# Mutating a minibinder against an actinomycete polyketide cyclase / dehydrase

The target is a polyketide cyclase / dehydrase and lipid transport protein from Actinomycetes.

Target sequence: MAVGEATTVVARPAAEILDFIMDVEAYRAVDPRLKTIKWVKREPGITTFRFRPKLMGLPGPMTTQRVALTPGERVNITPVPSAMDRVAGFAGLLECTADGSGTRVRRRLEFTFAKPFSWLMDPLLNRWLAKDVPAELARLKAHLES

Starting binder: SRRRRRGGGDDDDEEELRRRYGYPSPEEQARDLLQFFFFPIAVIIQPVVKATGASDSILEAFVDLAFP

A model of the two together, with the target as the first chain:
């Protein structure tokens, strides 16, 4: 399993931060992994979208993901069920907790690959995510506090 | 504008439409899975191109072929 995780404090309310990531087209301003979005469908508390991710500077396979809001607390991002589940998994998290007058934001990405692929992907993604996720959060903080 | 979409009538079920928008079609799933197998190849090619100073054209051609 490959994991990226970071925490920052954003001087904005949790609801504003969570609403920002629920708008995946707007979130492209801070997340270069969302380079190409094919479509977006929004429902109350759920955004579903299909896109081609950019990972380690490379285009990946298209994926359809569901962004589920727990109001005031977090967003969980998971792929919709598909044949890809046999060889790859993903879980995204953005979690908000109170921190004085601001909000502590925890961002976490998990990638799971079937064994022969995990031997190549895990060390490369771990190294890349160790820089990519903190950089995403730094852009998020700067964007929302501007 | 043509009325072909109206003549295709078997996809108007609300469950199928909801699944269509949320779940990829069998054709999309097959293509996505095929691209999953191409991605490790691009990952291997990228550092070799950078280390040798070879033209980025080779990596770009593979990427354009594999991920149209």
């Amino acid at each position: 399993m490959a994991v990226g995780e970071a925490t920052t404090v954003v001087a904005r309310p949790a609801a504003e931060i969570l609403d920002f990531i629920m708008d995946v087209e707007a979130y492209r301003a801070v997340d270069p992994r969302l380079k190409t979005i094919k479509w977006v469908k929004r429902e109350p508390g759920i955004t579903t979208f299909r896109f081609r991710p950019k990972l380690m500077g490379l285009p990946g396979p298209m994926t359809t993901q569901r962004v589920a809001l727990t109001p005031g607390e977090r967003v969980n991002i998971t792929p919709v069920p598909s044949a890809m589940d046999r060889v790859a998994g993903f879980a995204g998290l953005l979690e908000c907790t109170a921190d004085g007058s601001g909000t502590r934001v925890r961002r976490r990405l998990e990638f799971t690959f079937a064994k022969p692929f995990s031997w190549l992907m895990d060390p490369l993604l771990n190294r890349w995510l160790a820089k990519d996720v903190p950089a995403e959060l730094a852009r998020l903080k700067a964007h929302l506090e501007s | 504008s043509r009325r072909r979409r109206r003549g295709g009538g078997d996809d108007d079920d609300e469950e199928e439409l909801r699944r269509r928008y949320g779940y990829p079609s069998p054709e999309e799933q097959a293509r996505d899975l095929l691209q999953f197998f191409f991605f490790p190849i691009a990952v291997i090619i990228q550092p070799v191109v950078k280390a040798t100073g070879a033209s980025d054209s080779i990596l770009e051609a593979f990427v354009d072929l594999a991920f149209p």

All structures and changes in binding here are computed, not measured.

## Trial 1: Y21L/F67L

Is binding to the target preserved, improved, or reduced following Y21L/F67L?

Prediction: Preserved. In the binder's first helix, Y21 has no stable contact, and leucine only grazes the target. Near the C-terminus, F67 rests against target R52, P59 and G60, whereas leucine just brushes R52. Losing that packing appears affordable. The starting design remains the running best.

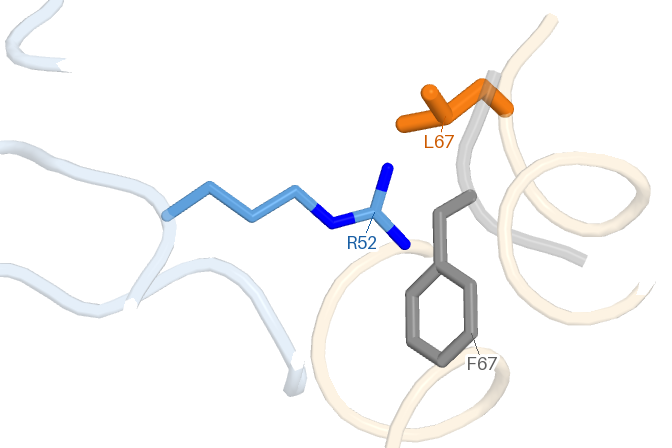
F67L near target R52, with the old binder overlaid on the new pose; old side chains are gray, new ones orange and target residues blue. Each close-up shows one of several predicted models, with close polar atoms joined by dashes; the description keeps to bonds found in a majority of the models.

## Trial 2: F37V/F39W

Would F37V/F39W help or hurt the interaction with the target?

Prediction: Hurt. Both positions lie in the binder's second helix. Valine loses the contact F37 makes with target F117. The bulkier W39 gives up target M56 and L58, although it reaches L55 and F113 and hydrogen-bonds to the P59 backbone. Either disturbance of the nonpolar packing could be responsible, and neither mutation is kept.

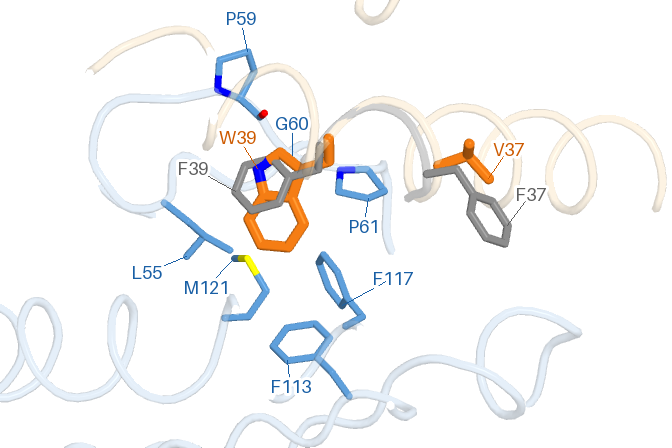
F37V and F39W with target L55, P59, G60, P61, F113, F117 and M121.

## Trial 3: Y23L/L33M/F36L/F67D

Which better describes Y23L/L33M/F36L/F67D: a stronger binder than the running best, or a weaker one?

Prediction: A much weaker one. The variant cannot be placed reliably on the target, so only the old contacts offer clues. Binder Y23 lies against target P81, L33 against M84, and F67 against R52, P59 and G60. Binder F36 nestles among target M84, V87, A88, F113 and F117. Shrinking that ring is a plausible cause, but the other mutations may contribute. All are dropped.

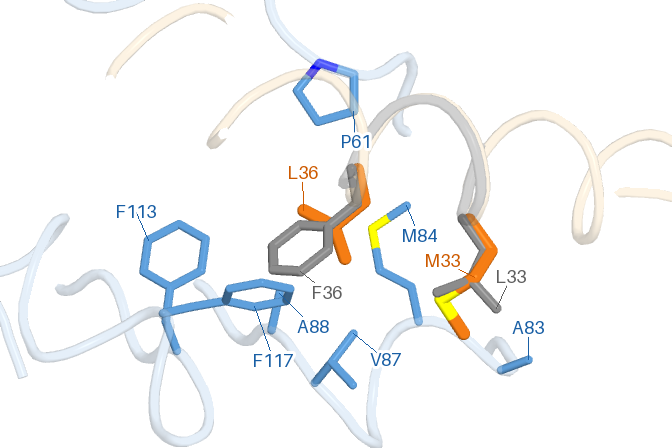
F36L and L33M with target P61, A83, M84, V87, A88, F113 and F117.

## Trial 4: Y23R/D32N

Does Y23R/D32N do anything to binding at all?

Prediction: Yes, it weakens it greatly. No dependable bound structure emerges. In the running best, D32 on the second helix forms a salt bridge with target R50, which neutral asparagine cannot do. Y23R also replaces a loop contact to target P81 with a positive charge. Both may suit this arginine-bearing surface poorly, and neither is kept.

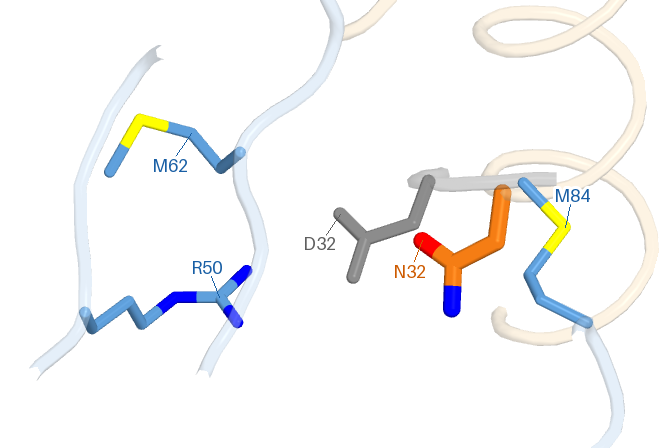
D32N with target R50, M62 and M84.

## Trial 5: Q29D/P40I

Pick the right word for the Q29D/P40I variant's binding: stronger or weaker?

Prediction: Stronger. Binder D29 keeps glutamine's hydrogen bond to the target's A83 backbone and adds packing against that residue. Binder I40 meets target F117 and M121, as proline does. The contacts change little, but isoleucine offers more nonpolar surface and restores a backbone NH within the second helix, which may steady it. This variant becomes the running best.

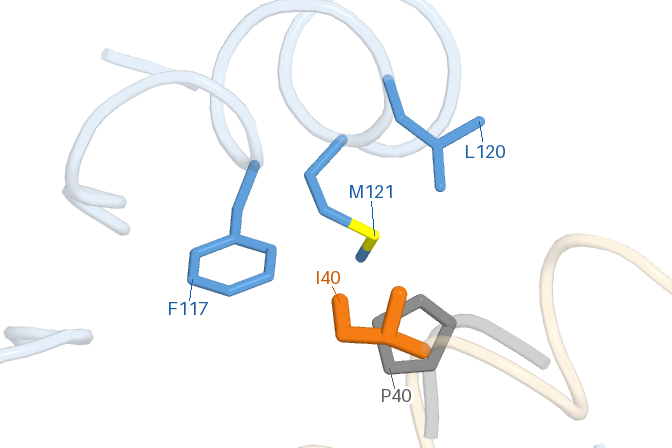
P40I with target F117, L120 and M121.

## Trial 6: G22D/Q46R

Is binding preserved, improved, or reduced following G22D/Q46R?

Prediction: Improved. In the binder's loop, G22 only skims the target, whereas aspartate rests on W39 and T48 and forms a salt bridge with K41. Binder R46 retains glutamine's packing against target L58 and adds a hydrogen bond to the M56 backbone. Either longer reach could explain the gain, and both join the running best.

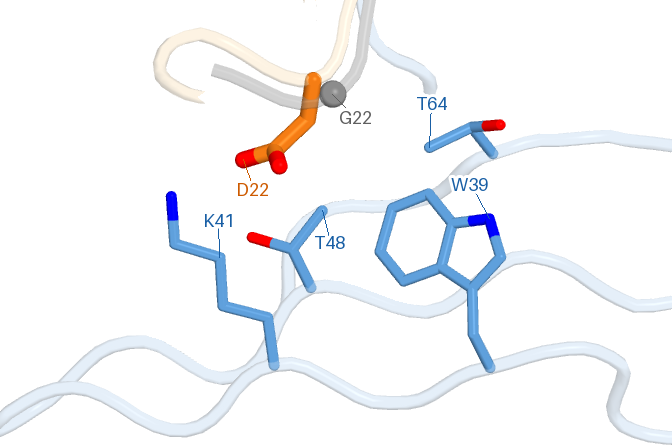
G22D with target W39, K41, T48 and T64.

## Trial 7: P24V/A42L

Would P24V/A42L help or hurt the interaction?

Prediction: Neither, really. Binder V24 adds target V80 to proline's contact with S82, and binder L42 adds target P59 to alanine's contact with L58. Meanwhile, binder D22 loses its salt bridge and Y23 slips off target P81, so gains and losses may cancel. The running best is unchanged.

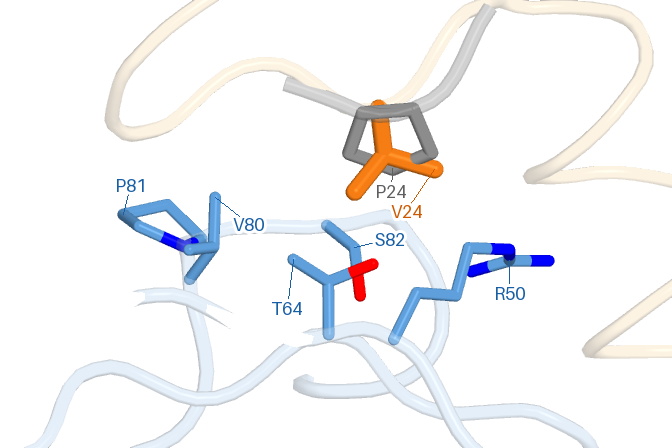
P24V with target R50, T64, V80, P81 and S82.

## Trial 8: Y23H/D29Q

Is Y23H/D29Q a stronger binder than the running best, or a weaker one?

Prediction: Neither; it binds about equivalently. Binder H23 makes only light contact with target V80 and P81, where tyrosine packs. Restoring binder Q29 preserves the hydrogen bond to the target's A83 backbone. This tolerated reversal suggests, without proving, that P40I supplied most of the gain in trial 5. Neither mutation is kept.

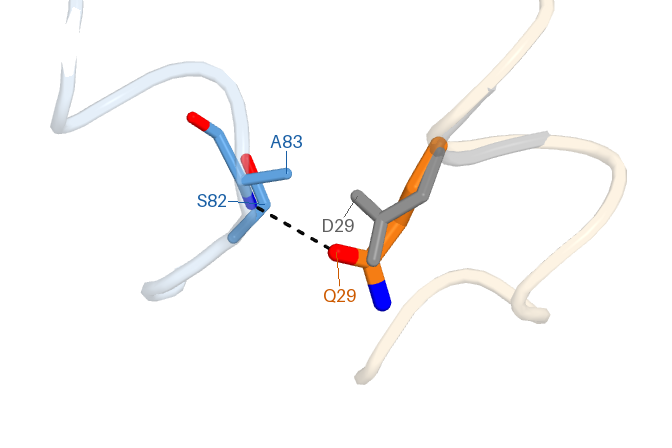
D29Q with target S82 and A83.

## Trial 9: Y21D/P24N/F36G/R46S

Does Y21D/P24N/F36G/R46S do anything to binding?

Prediction: Yes, it weakens it sharply. Glycine removes the binder's F36 ring from its hydrophobic pocket and probably loosens the helix. Binder S46 loses arginine's hold on target M56 and L58. Binder N24 gains hydrogen bonds to target R50 and T64, while position 21 stays marginal. The emptied pocket is the likeliest cause, though it is not tested alone. The variant is discarded.

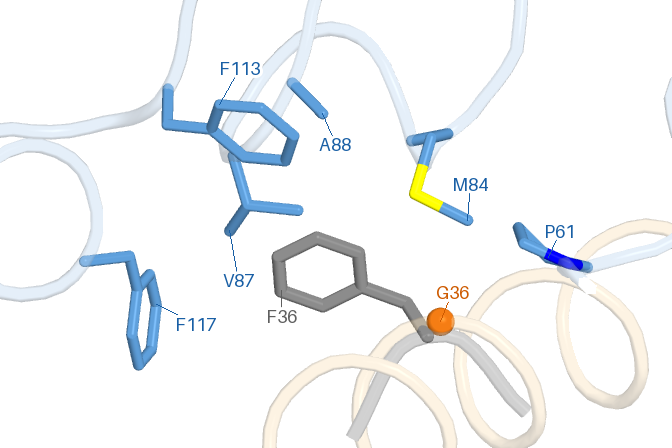
F36G with target P61, M84, V87, A88, F113 and F117.

## Trial 10: Y23L/L33Q

Pick the word for Y23L/L33Q binding: stronger or weaker?

Prediction: Neither; about equal. Binder L23 covers target V80 and P81, as tyrosine does. Binder Q33 keeps leucine's contact with target M84 and trades V87 for A83. Both positions seem permissive, which points toward F36L or F67D as the problem in trial 3. The running best stands.

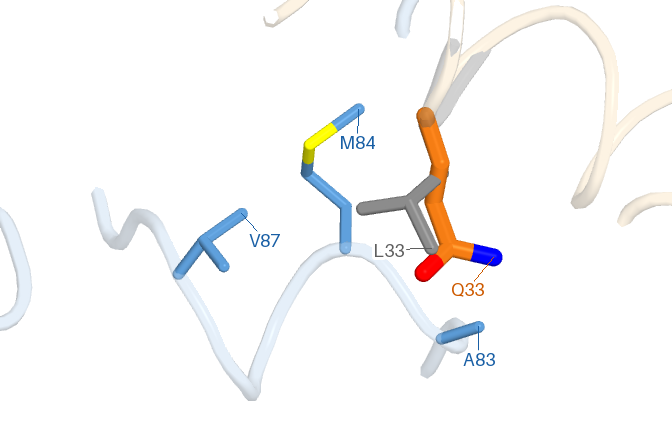
L33Q with target A83, M84 and V87.

## Trial 11: D22L/F37W

Is binding preserved, improved, or reduced following D22L/F37W?

Prediction: Preserved. Binder L22 cannot form aspartate's salt bridge but packs against target W39, K41 and T48, so filling this spot may matter more than charge. Binder W37 meets target F117 just as phenylalanine does, suggesting that either aromatic serves. Neither mutation is carried forward.

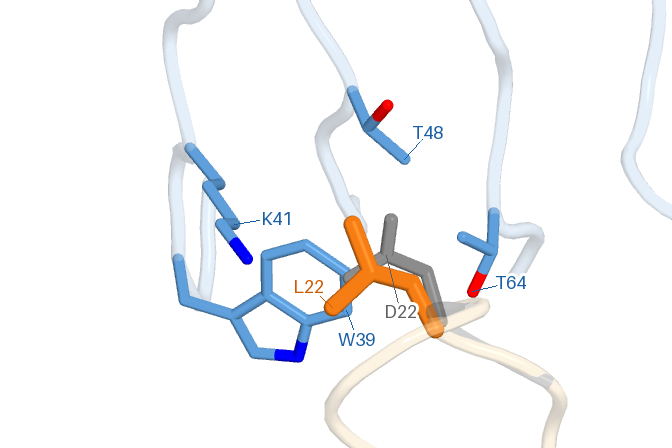
D22L with target W39, K41, T48 and T64.

## Trial 12: D32W/F36Y

Would D32W/F36Y help or hurt the interaction?

Prediction: Hurt. Binder W32 gives up the salt bridge to target R50 and lies against P61, M84, V87 and A88. Binder Y36 stays in the pocket and hydrogen-bonds to the target's V87 backbone, but loses M84. The salt bridges from binder D22 and E28 also disappear. The extra bulk may disturb charge pairing, and the hydroxyl may suit an oily pocket poorly. Both mutations are dropped.

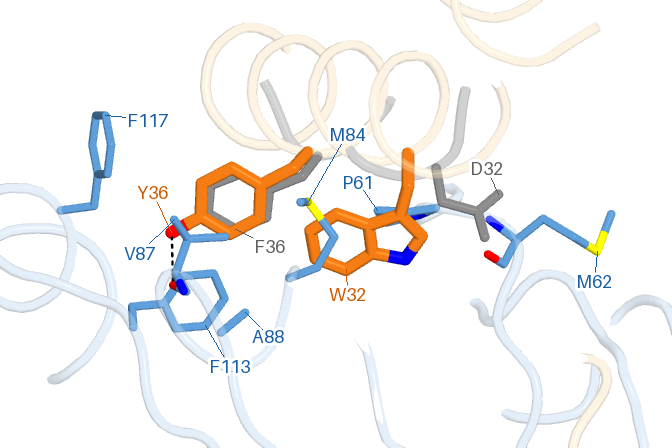
F36Y and D32W with target P61, M62, M84, V87, A88, F113 and F117.

## Trial 13: P26R/Q35E/P47L/K50E

Which better describes P26R/Q35E/P47L/K50E: a stronger binder than the running best, or a weaker one?

Prediction: A stronger binder. Binder E35 turns glutamine's hydrogen bond with target R52 into a salt bridge and also hydrogen-bonds to the M62 backbone. Binder L47 reaches target L124, which proline does not. Binder positions 26 and 50 make no stable contact before or after. Charge pairing, added nonpolar contact and the removal of prolines from the second helix could all contribute. The whole set joins the running best.

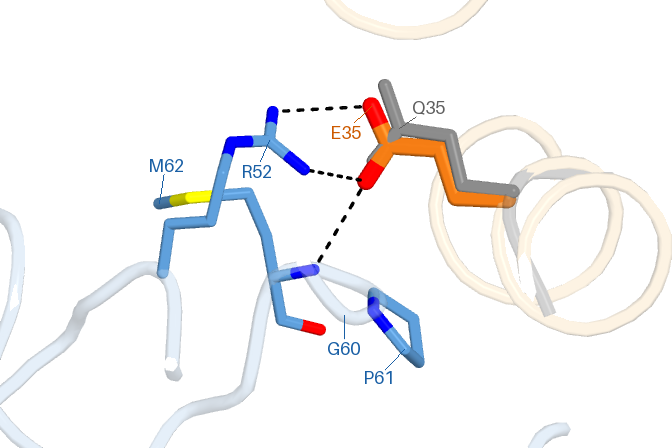
Q35E with target R52, G60, P61 and M62.

## Trial 14: L33Q/V63L

Does L33Q/V63L do anything to binding?

Prediction: Not really; it is neutral. Binder Q33 again shifts from target V87 to A83. On the binder's third helix, L63 rests against target P59 as valine does, so its extra carbon finds no new partner. The running best is retained.

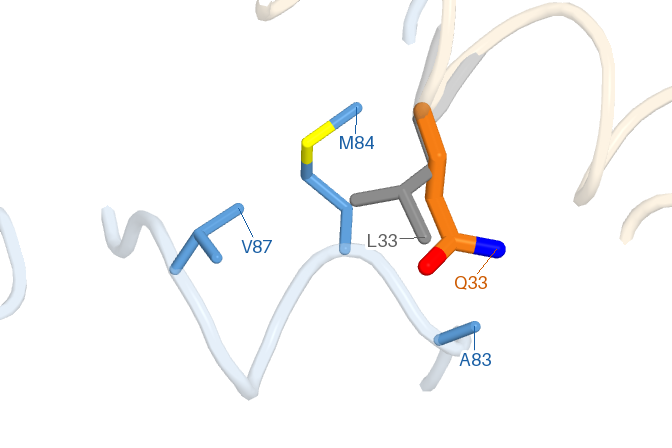
L33Q with target A83, M84 and V87.

## Trial 15: E14D/Y23E

Pick the word for E14D/Y23E binding: stronger or weaker?

Prediction: Neither; about equal. Binder position 14 has no lasting target contact with either acid. Binder E23 gives up tyrosine's packing on target V80 and P81, merely grazing V80. With histidine, leucine and glutamate all tolerated here, the lost salt bridge looks the likelier cause in trial 4, although R23 is not cleared. Neither mutation is kept.

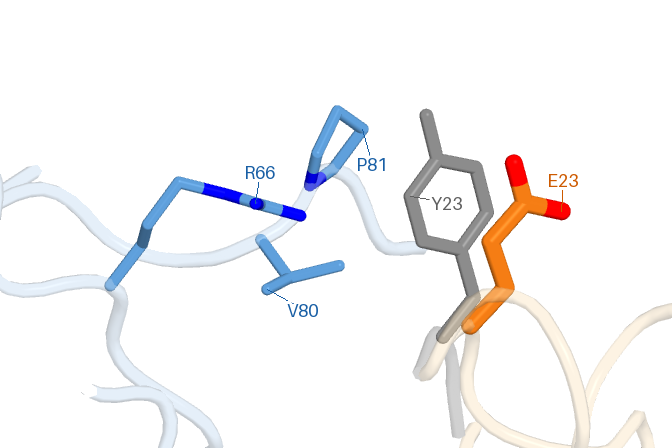
Y23E with target R66, V80 and P81.

## Trial 16: R20V/Y21Q

Is binding preserved, improved, or reduced following R20V/Y21Q?

Prediction: Preserved. In the first helix, binder R20 brushes target K41, and the Y21 backbone hydrogen-bonds to target R66. Neither replacement holds a contact, suggesting that these peripheral interactions add little. The running best stays as it is.

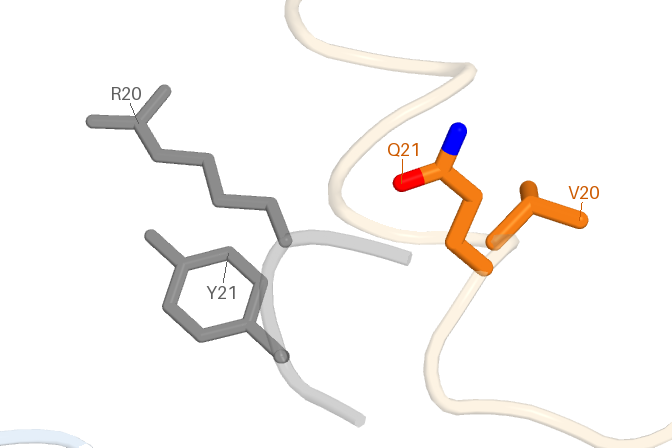
Y21Q and R20V, with the old binder overlaid on the new pose and no target residue close enough to draw.

## The resulting design

The overall best comes from trial 13 and carries G22D/P26R/Q29D/Q35E/Q46R/P40I/P47L/K50E. It is predicted to bind far better than the starting design, with a confidently modelled interface.

Final binder: SRRRRRGGGDDDDEEELRRRYDYPSREEDARDLLEFFFFIIAVIIRLVVEATGASDSILEAFVDLAFP

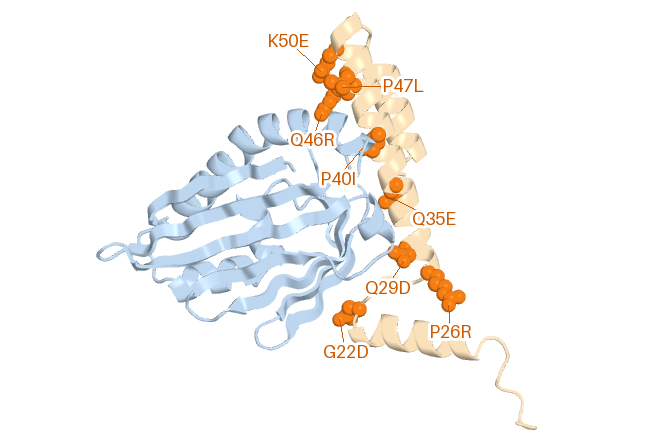
The whole final complex, with the target pale blue, the binder pale orange and side chains that differ from the start as orange spheres.

## What this target wants from a binder

The predictions favor a long helix combining nonpolar and acidic side chains. Binder F36 fills the pocket of target M84, V87, A88, F113 and F117. Binder F37, F39, I40, V43, I44 and L47 extend the nonpolar face over the target's L55–P61 loop and F117–L124 helix. Acids at binder positions 28, 32 and 35 pair with target R50 and R52.

At the edges, the predictions favor aspartate or leucine at binder position 22, reaching target W39, K41 and T48, and arginine at 46, reaching the M56 backbone. Binder positions 20, 21, 23, 29, 33 and 63 each accept some substitution.

The predictions argue against replacing binder F36, removing the charge of D32, combining a small residue at 37 with tryptophan at 39, and leaving prolines within the binding helix. Because every trial changes several residues together, these preferences for individual positions remain inferences.